Biochemist: What is the target, and where does the binder sit on it?

Structural biologist: It is a DUF218 domain-containing protein from Corynebacterium. The site spans loops, a strand and parts of helices, and mixes aromatic, aliphatic and charged side chains. Nothing here is measured: structures and effects on binding are all computed predictions.

Biochemist: The target sequence is: MNPIVVLGSKVVDGQVTGLLASRLEKAIEVSSLTPEAPVVVSGFGEAAAMADYLRARGVTTIVEEPWATSTNENLENAHALFPDTLQWTVVTSGFHAWRTYLWAWHLGIPIKVVTARTPSAERLGMAMRECFALPHSTLRVLWRKIRTPKN

The starting minibinder, our 86-residue baseline, is: DKKKKKKRYKKYRKELKKLLERNGIDKDDIKKILKVFKKAFNKLDDDLDDDELRKEVKKIQKKAIDKVLGPNIIKSIIKHVKDQLQ

Predicted structure:
């Protein structure tokens, strides 16, 4: 049995944000493939909202880990809950994956990182960004103008 | 000002109380934790913006929990999970 742990992210007024929602949606996808695996939602002040989100969407075996305040604590506390785990499935955002592997390596906790994305919504969002031509370079150009006035 | 700080305190106190109740923490321990939190919150700088305040509040809430419950938080989590799975 390979438990799933979803790393928490900022919650606003008791509601999951878009980033955290994408992690939870990926966790639902992974959980559907291994329905007997418990889903651990980890994060101080975040775990309750994450659990409510999953319950509303049919996930039944949810374990709340509401005490962790950092990635290392997320992994340590999850491992303490299921110490016989051979490998964790860790759901987090893509750019966060390297930090997660680093902490797992340091702690000696075997993990497999699954990165969260929303294929249809992500593709739509990228298409909309192309239409509006809000390239990151536009914002960077404006920022450079502020920092280094011309002439 | 003092009125803004009191409003912020009430919000975070309510959030902490809900978190502790949800996780089955004894009412007497909750009262002790909230007392420690109140004292620590009153010492915070009044000039913190919302992001700075959130970060500091998380730290003092965790310290208040650790002070009252001690090193047994992980043990309590393990017991709670075992009870749910049984």
């Amino acid at each position: 049995m390979n438990p799933i742990v979803v790393l928490g992210s900022k919650v606003v007024d008791g509601q999951v944000t878009g980033l955290l929602a994408s992690r939870l949606e990926k966790a639902i996808e992974v959980s559907s493939l291994t329905p007997e695996a418990p889903v651990v939602v980890s994060g101080f002040g975040e775990a309750a909202a994450m659990a409510d989100y999953l319950r509303a969407r049919g996930v039944t075996t949810i374990v709340e880990e509401p005490w962790a305040t950092s990635t290392n604590e997320n992994l340590e506390n999850a491992h303490a809950l299921f110490p016989d785990t051979l490998q964790w499935t860790v759901v987090t955002s893509g750019f966060h994956a390297w930090r997660t592997y680093l902490w797992a390596w340091h702690l000696g906790i075997p993990i497999k990182v699954v990165t969260a994305r929303t294929p249809s919504a992500e593709r739509l969002g990228m298409a909309m960004r192309e239409c509006f031509a809000l390239p990151h370079s536009t914002l960077r150009v404006l920022w450079r103008k502020i920092r280094t006035p011309k002439n | 000002d003092k009125k803004k700080k009191k409003k912020r305190y009430k919000k975070y106190r309510k959030e902490l109380k809900k978190l502790l109740e949800r996780n089955g923490i004894d009412k007497d321990d909750i009262k002790k934790i909230l007392k420690v939190f109140k004292k620590a919150f009153n010492k915070l700088d009044d000039d913190l913006d919302d992001d700075e305040l959130r970060k500091e509040v998380k730290k003092i809430q965790k310290k208040a929990i650790d002070k009252v419950l001690g090193p047994n938080i992980i043990k309590s989590i393990i017991k709670h999970v075992k009870d749910q799975l049984q």

Give me a verdict on changing the binder's Lys58 to Ser: tighter, looser or the same?

Structural biologist: Looser, by prediction. Lys58, in helix 3, lies against the target's Phe44 and Thr69 and forms a salt bridge with its Glu46. Serine is uncharged and probably too short to replace those contacts. The mutant cannot be placed reliably on the target.

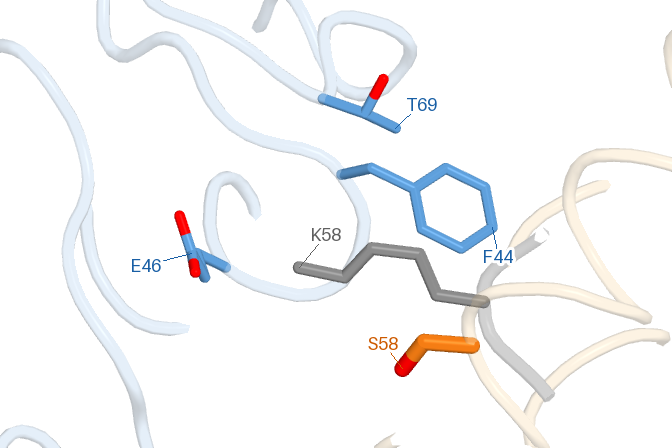
Binder Lys58 to Ser, with the old side chain gray, the new one orange, and target Phe44, Glu46 and Thr69 blue. Only one of the repeated predictions is pictured each time, with dashes for its possible hydrogen bonds; the text goes by what most predictions agree on, which may be fewer bonds.

Biochemist: Suppose someone changes Lys62 to Asn. Is that an upgrade?

Structural biologist: No, a large predicted downgrade. This helix 3 lysine touches target Thr69 and pairs with target Glu73. Asparagine lacks its reach and charge, which may explain why no convincing complex emerges.

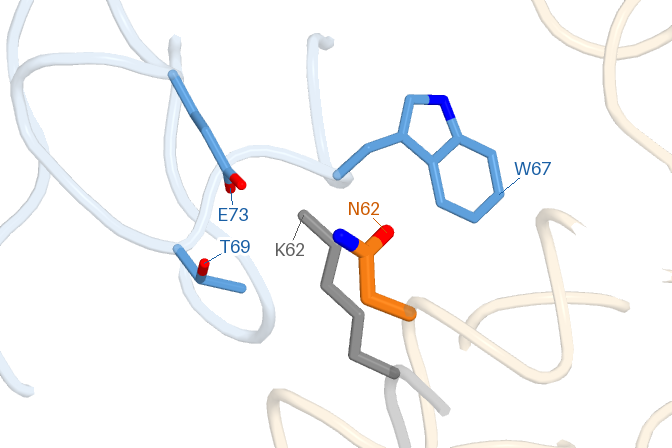
Binder Lys62 to Asn, with target Trp67, Thr69 and Glu73.

Biochemist: Is Arg22 to Pro expected to increase affinity?

Structural biologist: No, a large decrease is expected. From helix 1, Arg22 rests on target Ala48 and bridges to Asp52 and Glu64, despite the target's nearby Arg55. Proline cannot make either salt bridge and may distort the helix. The mutant's placement is uncertain.

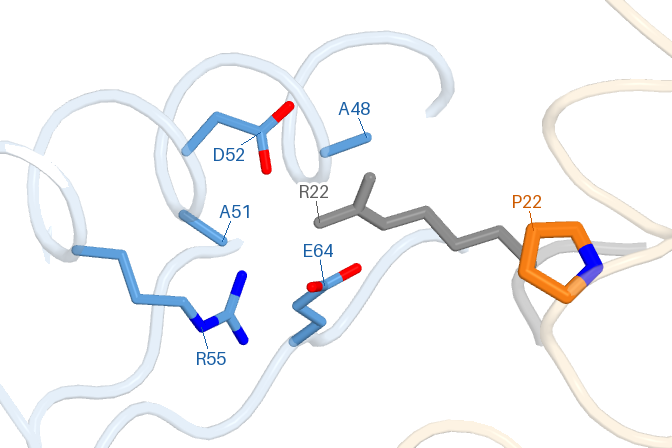
Binder Arg22 to Pro, overlaid on the baseline pose, with target Ala48, Asp52 and Glu64.

Biochemist: What is the verdict on Asn23 to Thr?

Structural biologist: Much looser, as modelled. Asn23, in helix 1, fits against the target's Pro66 and Trp67. Threonine branches close to the backbone and may suit neither that space nor the helix, though there is no dependable pose to confirm it.

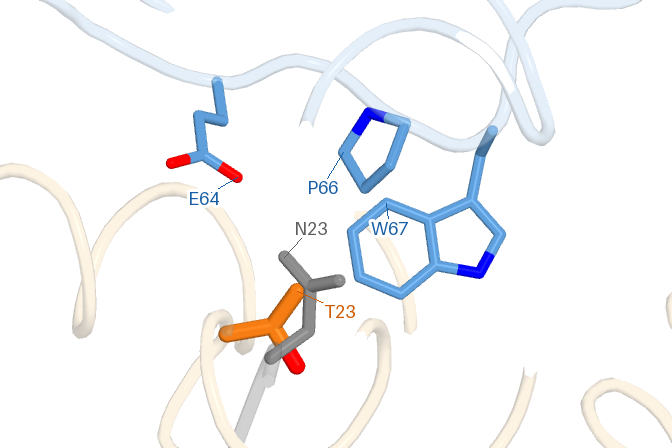
Binder Asn23 to Thr, with target Glu64, Pro66 and Trp67.

Biochemist: Would Arg22 to Lys be an upgrade?

Structural biologist: No, a predicted downgrade, with no clear binding arrangement. The charge survives, so charge alone seems insufficient. Arginine's broad guanidinium group may span target Asp52 and Glu64 better than lysine's single amine.

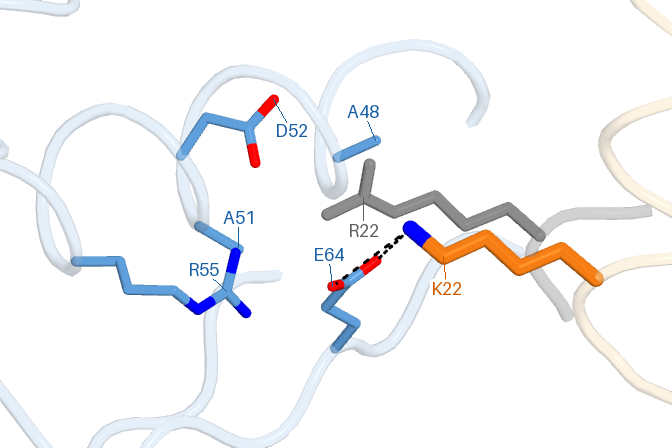
Binder Arg22 to Lys, with target Asp52, Arg55 and Glu64.

Biochemist: Should Lys58 to Arg raise affinity?

Structural biologist: No, a decrease is expected. Arginine keeps the salt bridge to target Glu46 and the contact with target Phe44, and adds a hydrogen bond to the latter's backbone. It loses target Thr69, however, so lysine's fit may matter more than the extra bond.

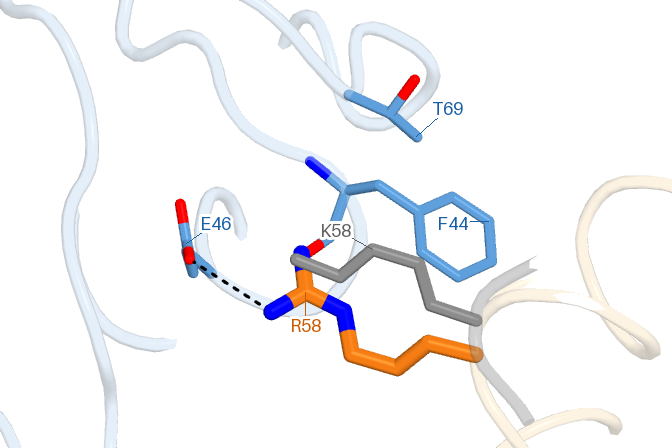
Binder Lys58 to Arg, with target Phe44, Glu46 and Thr69.

Biochemist: Ile73 to Met: tighter, looser or the same?

Structural biologist: About the same in the predictions. Ile73, in helix 4, touches target Trp67, whereas methionine finds no lasting partner. Binder Leu85 gains target Val63, while binder Ile74 and Ile78 lose target Asn77 and Ala80, respectively. These shifts may offset one another, and the baseline stays.

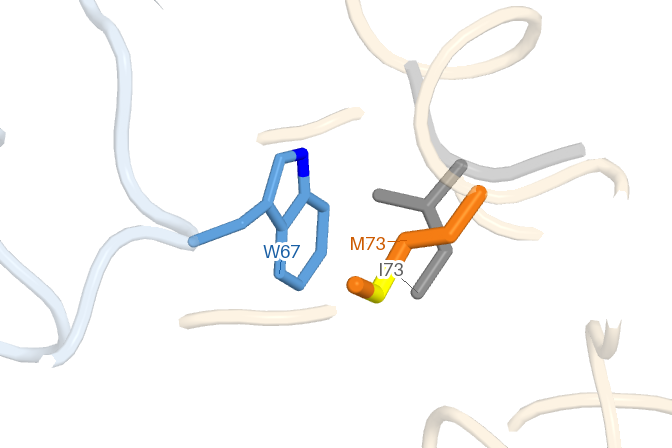
Binder Ile73 to Met, with target Trp67.

Biochemist: Suppose the substitution is Ile78 to Leu. An upgrade?

Structural biologist: More of a wash, by prediction. This helix 4 position keeps target Leu81 but gives up target Ala80, and binder Ile74 leaves target Asn77. Neither lost contact appears essential.

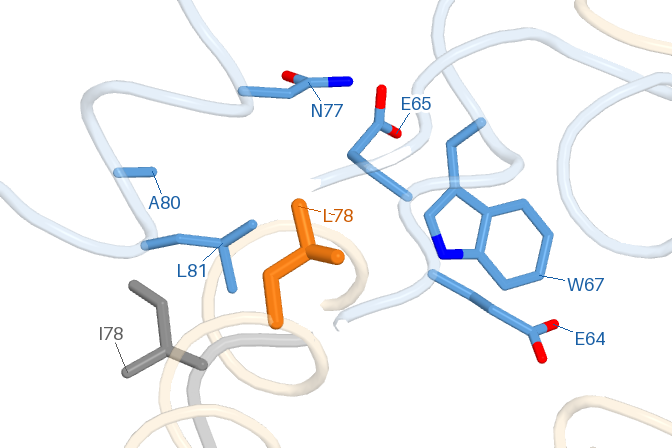
Binder Ile78 to Leu, with target Asn77, Ala80 and Leu81.

Biochemist: Is higher affinity expected from Arg22 to Asn?

Structural biologist: No, a steep fall is expected. A short, neutral amide cannot reproduce the salt bridges to target Asp52 and Glu64, which is plausibly why the mutant has no well-defined pose.

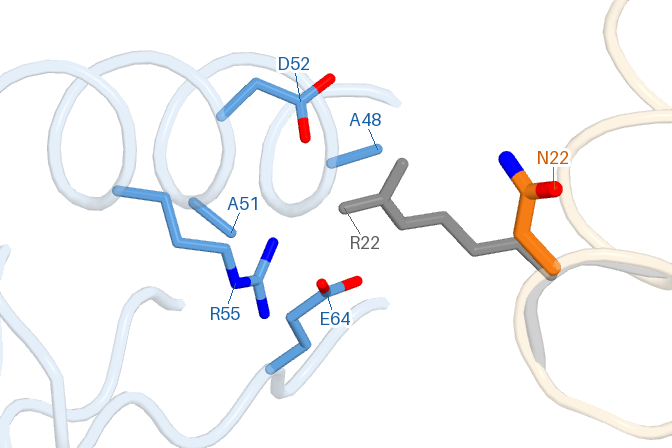
Binder Arg22 to Asn, overlaid on the baseline pose, with target Asp52 and Glu64.

Biochemist: Your verdict on Ile78 to Phe?

Structural biologist: Predicted binding is about the same, so isoleucine stays. The ring covers target Ala80 and Leu81, as isoleucine does. This patch seems to accept several hydrophobic shapes without rewarding extra bulk.

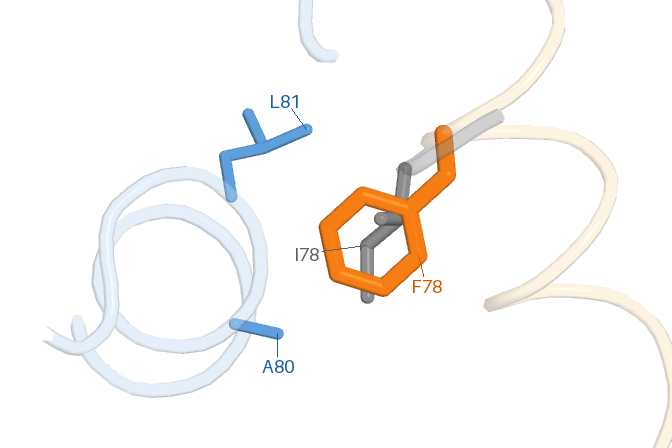
Binder Ile78 to Phe, with target Ala80 and Leu81.

Biochemist: Would Leu19 to Arg improve binding?

Structural biologist: No, it is a large computed downgrade. Leu19, in helix 1, is one of several binder side chains surrounding target Trp67. A charge probably sits badly in that largely nonpolar cluster, although the mutant's contacts cannot be trusted.

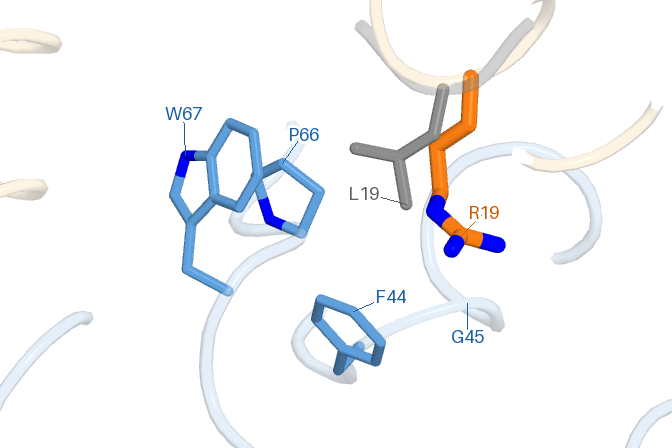
Binder Leu19 to Arg, with target Phe44, Pro66 and Trp67.

Biochemist: Is Arg22 to Tyr expected to strengthen binding?

Structural biologist: No, much weaker binding is expected, and the docking is unresolved. Tyrosine offers size but no positive charge, so it presumably leaves target Asp52 and Glu64 without a good partner.

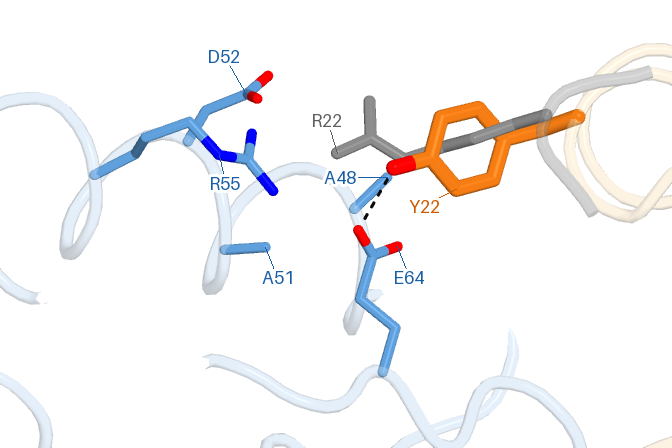
Binder Arg22 to Tyr, with target Ala48, Asp52 and Glu64.

Biochemist: Does Ile74 to Tyr come out tighter, looser or unchanged?

Structural biologist: Far looser, as predicted. Ile74, in helix 4, meets target Asn77. Other mutants lose that contact harmlessly, so the likelier trouble is fitting a bulky ring with a polar tip. No reliable pose settles the question.

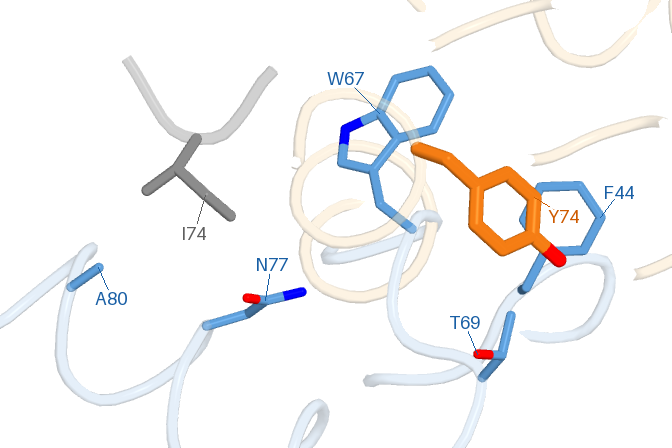
Binder Ile74 to Tyr, overlaid on the baseline pose, with target Trp67, Asn77 and Ala80.

Biochemist: And would Ile74 to Pro be an upgrade?

Structural biologist: No, a large predicted downgrade, again with uncertain placement. Proline shortens the side chain beside target Asn77 and constrains the backbone. Together with tyrosine, it suggests that this position needs something near isoleucine's shape.

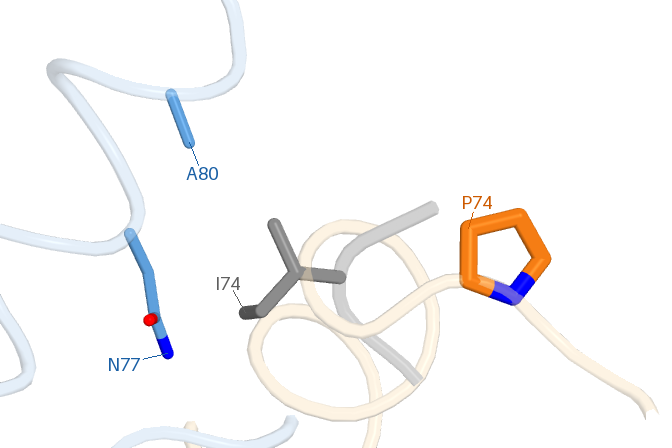
Binder Ile74 to Pro, overlaid on the baseline pose, with target Asn77 and Ala80.

Biochemist: Should affinity rise with Arg22 to Glu?

Structural biologist: No, a large drop is expected. The substitution puts a negative charge where arginine pairs with target Asp52 and Glu64, probably turning attraction into repulsion. The target's Arg55 apparently cannot compensate, and no credible complex results.

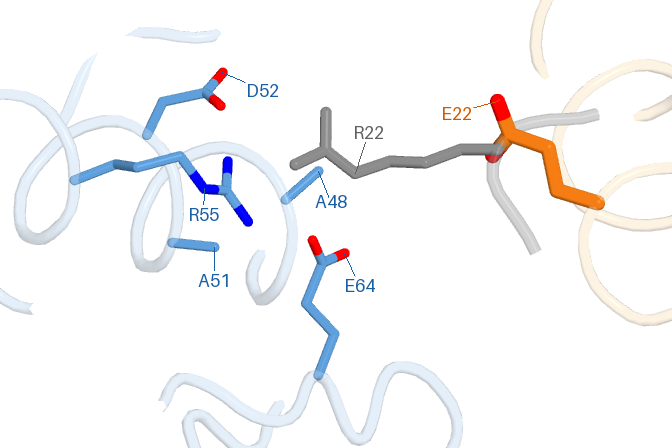
Binder Arg22 to Glu, with target Asp52, Arg55 and Glu64.

Biochemist: What is the call on Gln61 to Trp?

Structural biologist: Looser, as computed. Gln61, in helix 3, leans on target Phe44. An indole might stack there in principle, but may simply be too large. The mutant's bound geometry remains unclear.

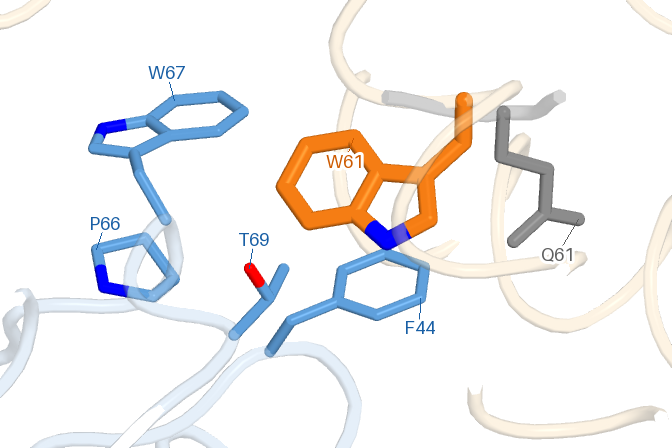
Binder Gln61 to Trp, with target Phe44, Trp67 and Thr69.

Biochemist: Suppose someone changes Lys82 to Arg. Is that an upgrade?

Structural biologist: Yes, a large predicted upgrade, and this mutant becomes the baseline. Lys82, in helix 4, has no persistent target contact, but arginine lies against the target's Leu81 and Pro83, perhaps helped by its flat guanidinium group. Binder Leu19 also gains target Phe44. Binder Ile74 and Ile78 now reach target Trp67, while binder Ile73 leaves it and Ile74 leaves target Asn77. The benefit may come from both the new contact and this repacking.

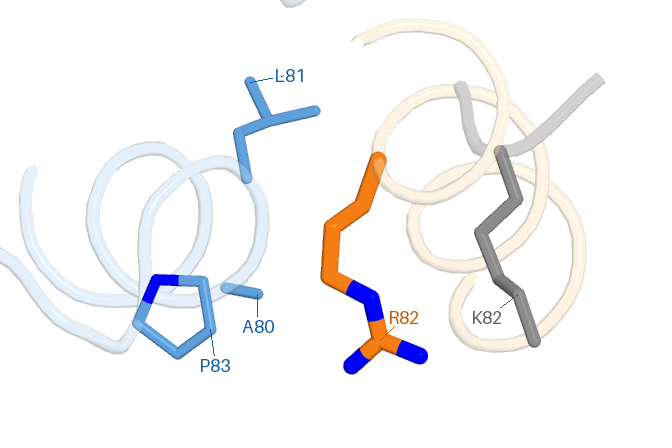
Binder Lys82 to Arg, with the earlier binder overlaid on the mutant's pose, beside target Ala80, Leu81 and Pro83.

Biochemist: On that baseline, is Val68 to Ala expected to increase affinity?

Structural biologist: Yes, an increase is expected, and the substitution is kept. Neither side chain at this helix 3 position steadily touches the target. Elsewhere, binder Ile25 loses target Trp67, and binder Arg54 no longer has a close like-charge encounter with target Lys10. Less repulsion or altered packing within the binder could help, but the contacts do not establish a cause.

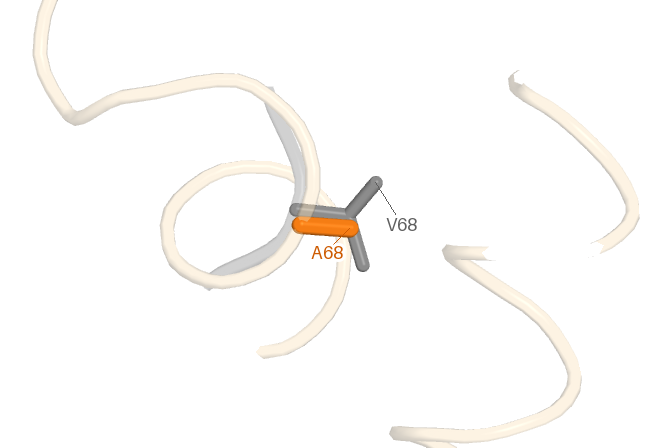
Binder Val68 to Ala, with no target residue near enough to draw.

Biochemist: Which design is best overall?

Structural biologist: The one carrying Lys82 to Arg and Val68 to Ala. It is predicted to bind far better than the start, with a confidently modelled interface.

Its sequence is: DKKKKKKRYKKYRKELKKLLERNGIDKDDIKKILKVFKKAFNKLDDDLDDDELRKEVKKIQKKAIDKALGPNIIKSIIKHVRDQLQ

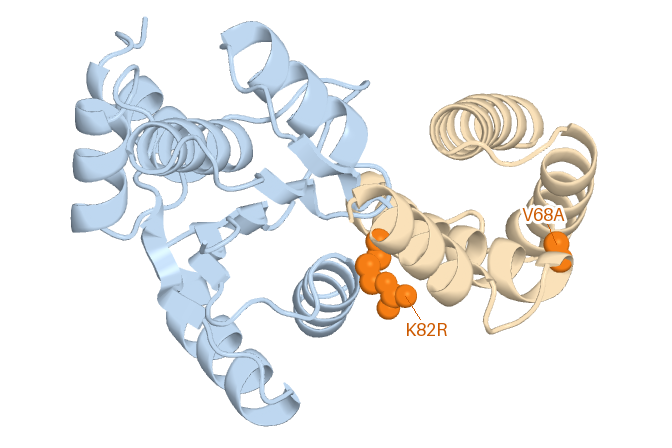
The final complex, with the target pale blue, the binder pale orange, and binder Ala68 and Arg82 as orange spheres.

Biochemist: So what does this target want from a binder?

Structural biologist: The predictions favor a mostly nonpolar cradle for target Trp67 and Phe44, built from binder Leu19, Leu20, Ile65, Ile74, Ile77 and Ile78, with the amides of Asn23 and Gln61 alongside. Around it, they favor specific positive side chains: binder Arg22 for target Asp52 and Glu64, binder Lys58 for target Glu46, and binder Lys62 for target Glu73. They also favor arginine at binder position 82, against target Leu81 and Pro83, and alanine over valine at binder position 68.

On the binder, position 78 tolerates leucine or phenylalanine, and 73 tolerates methionine. The predictions argue against replacing Arg22 or either of those lysines, and against arginine at 19, threonine at 23, tryptophan at 61, and tyrosine or proline at 74.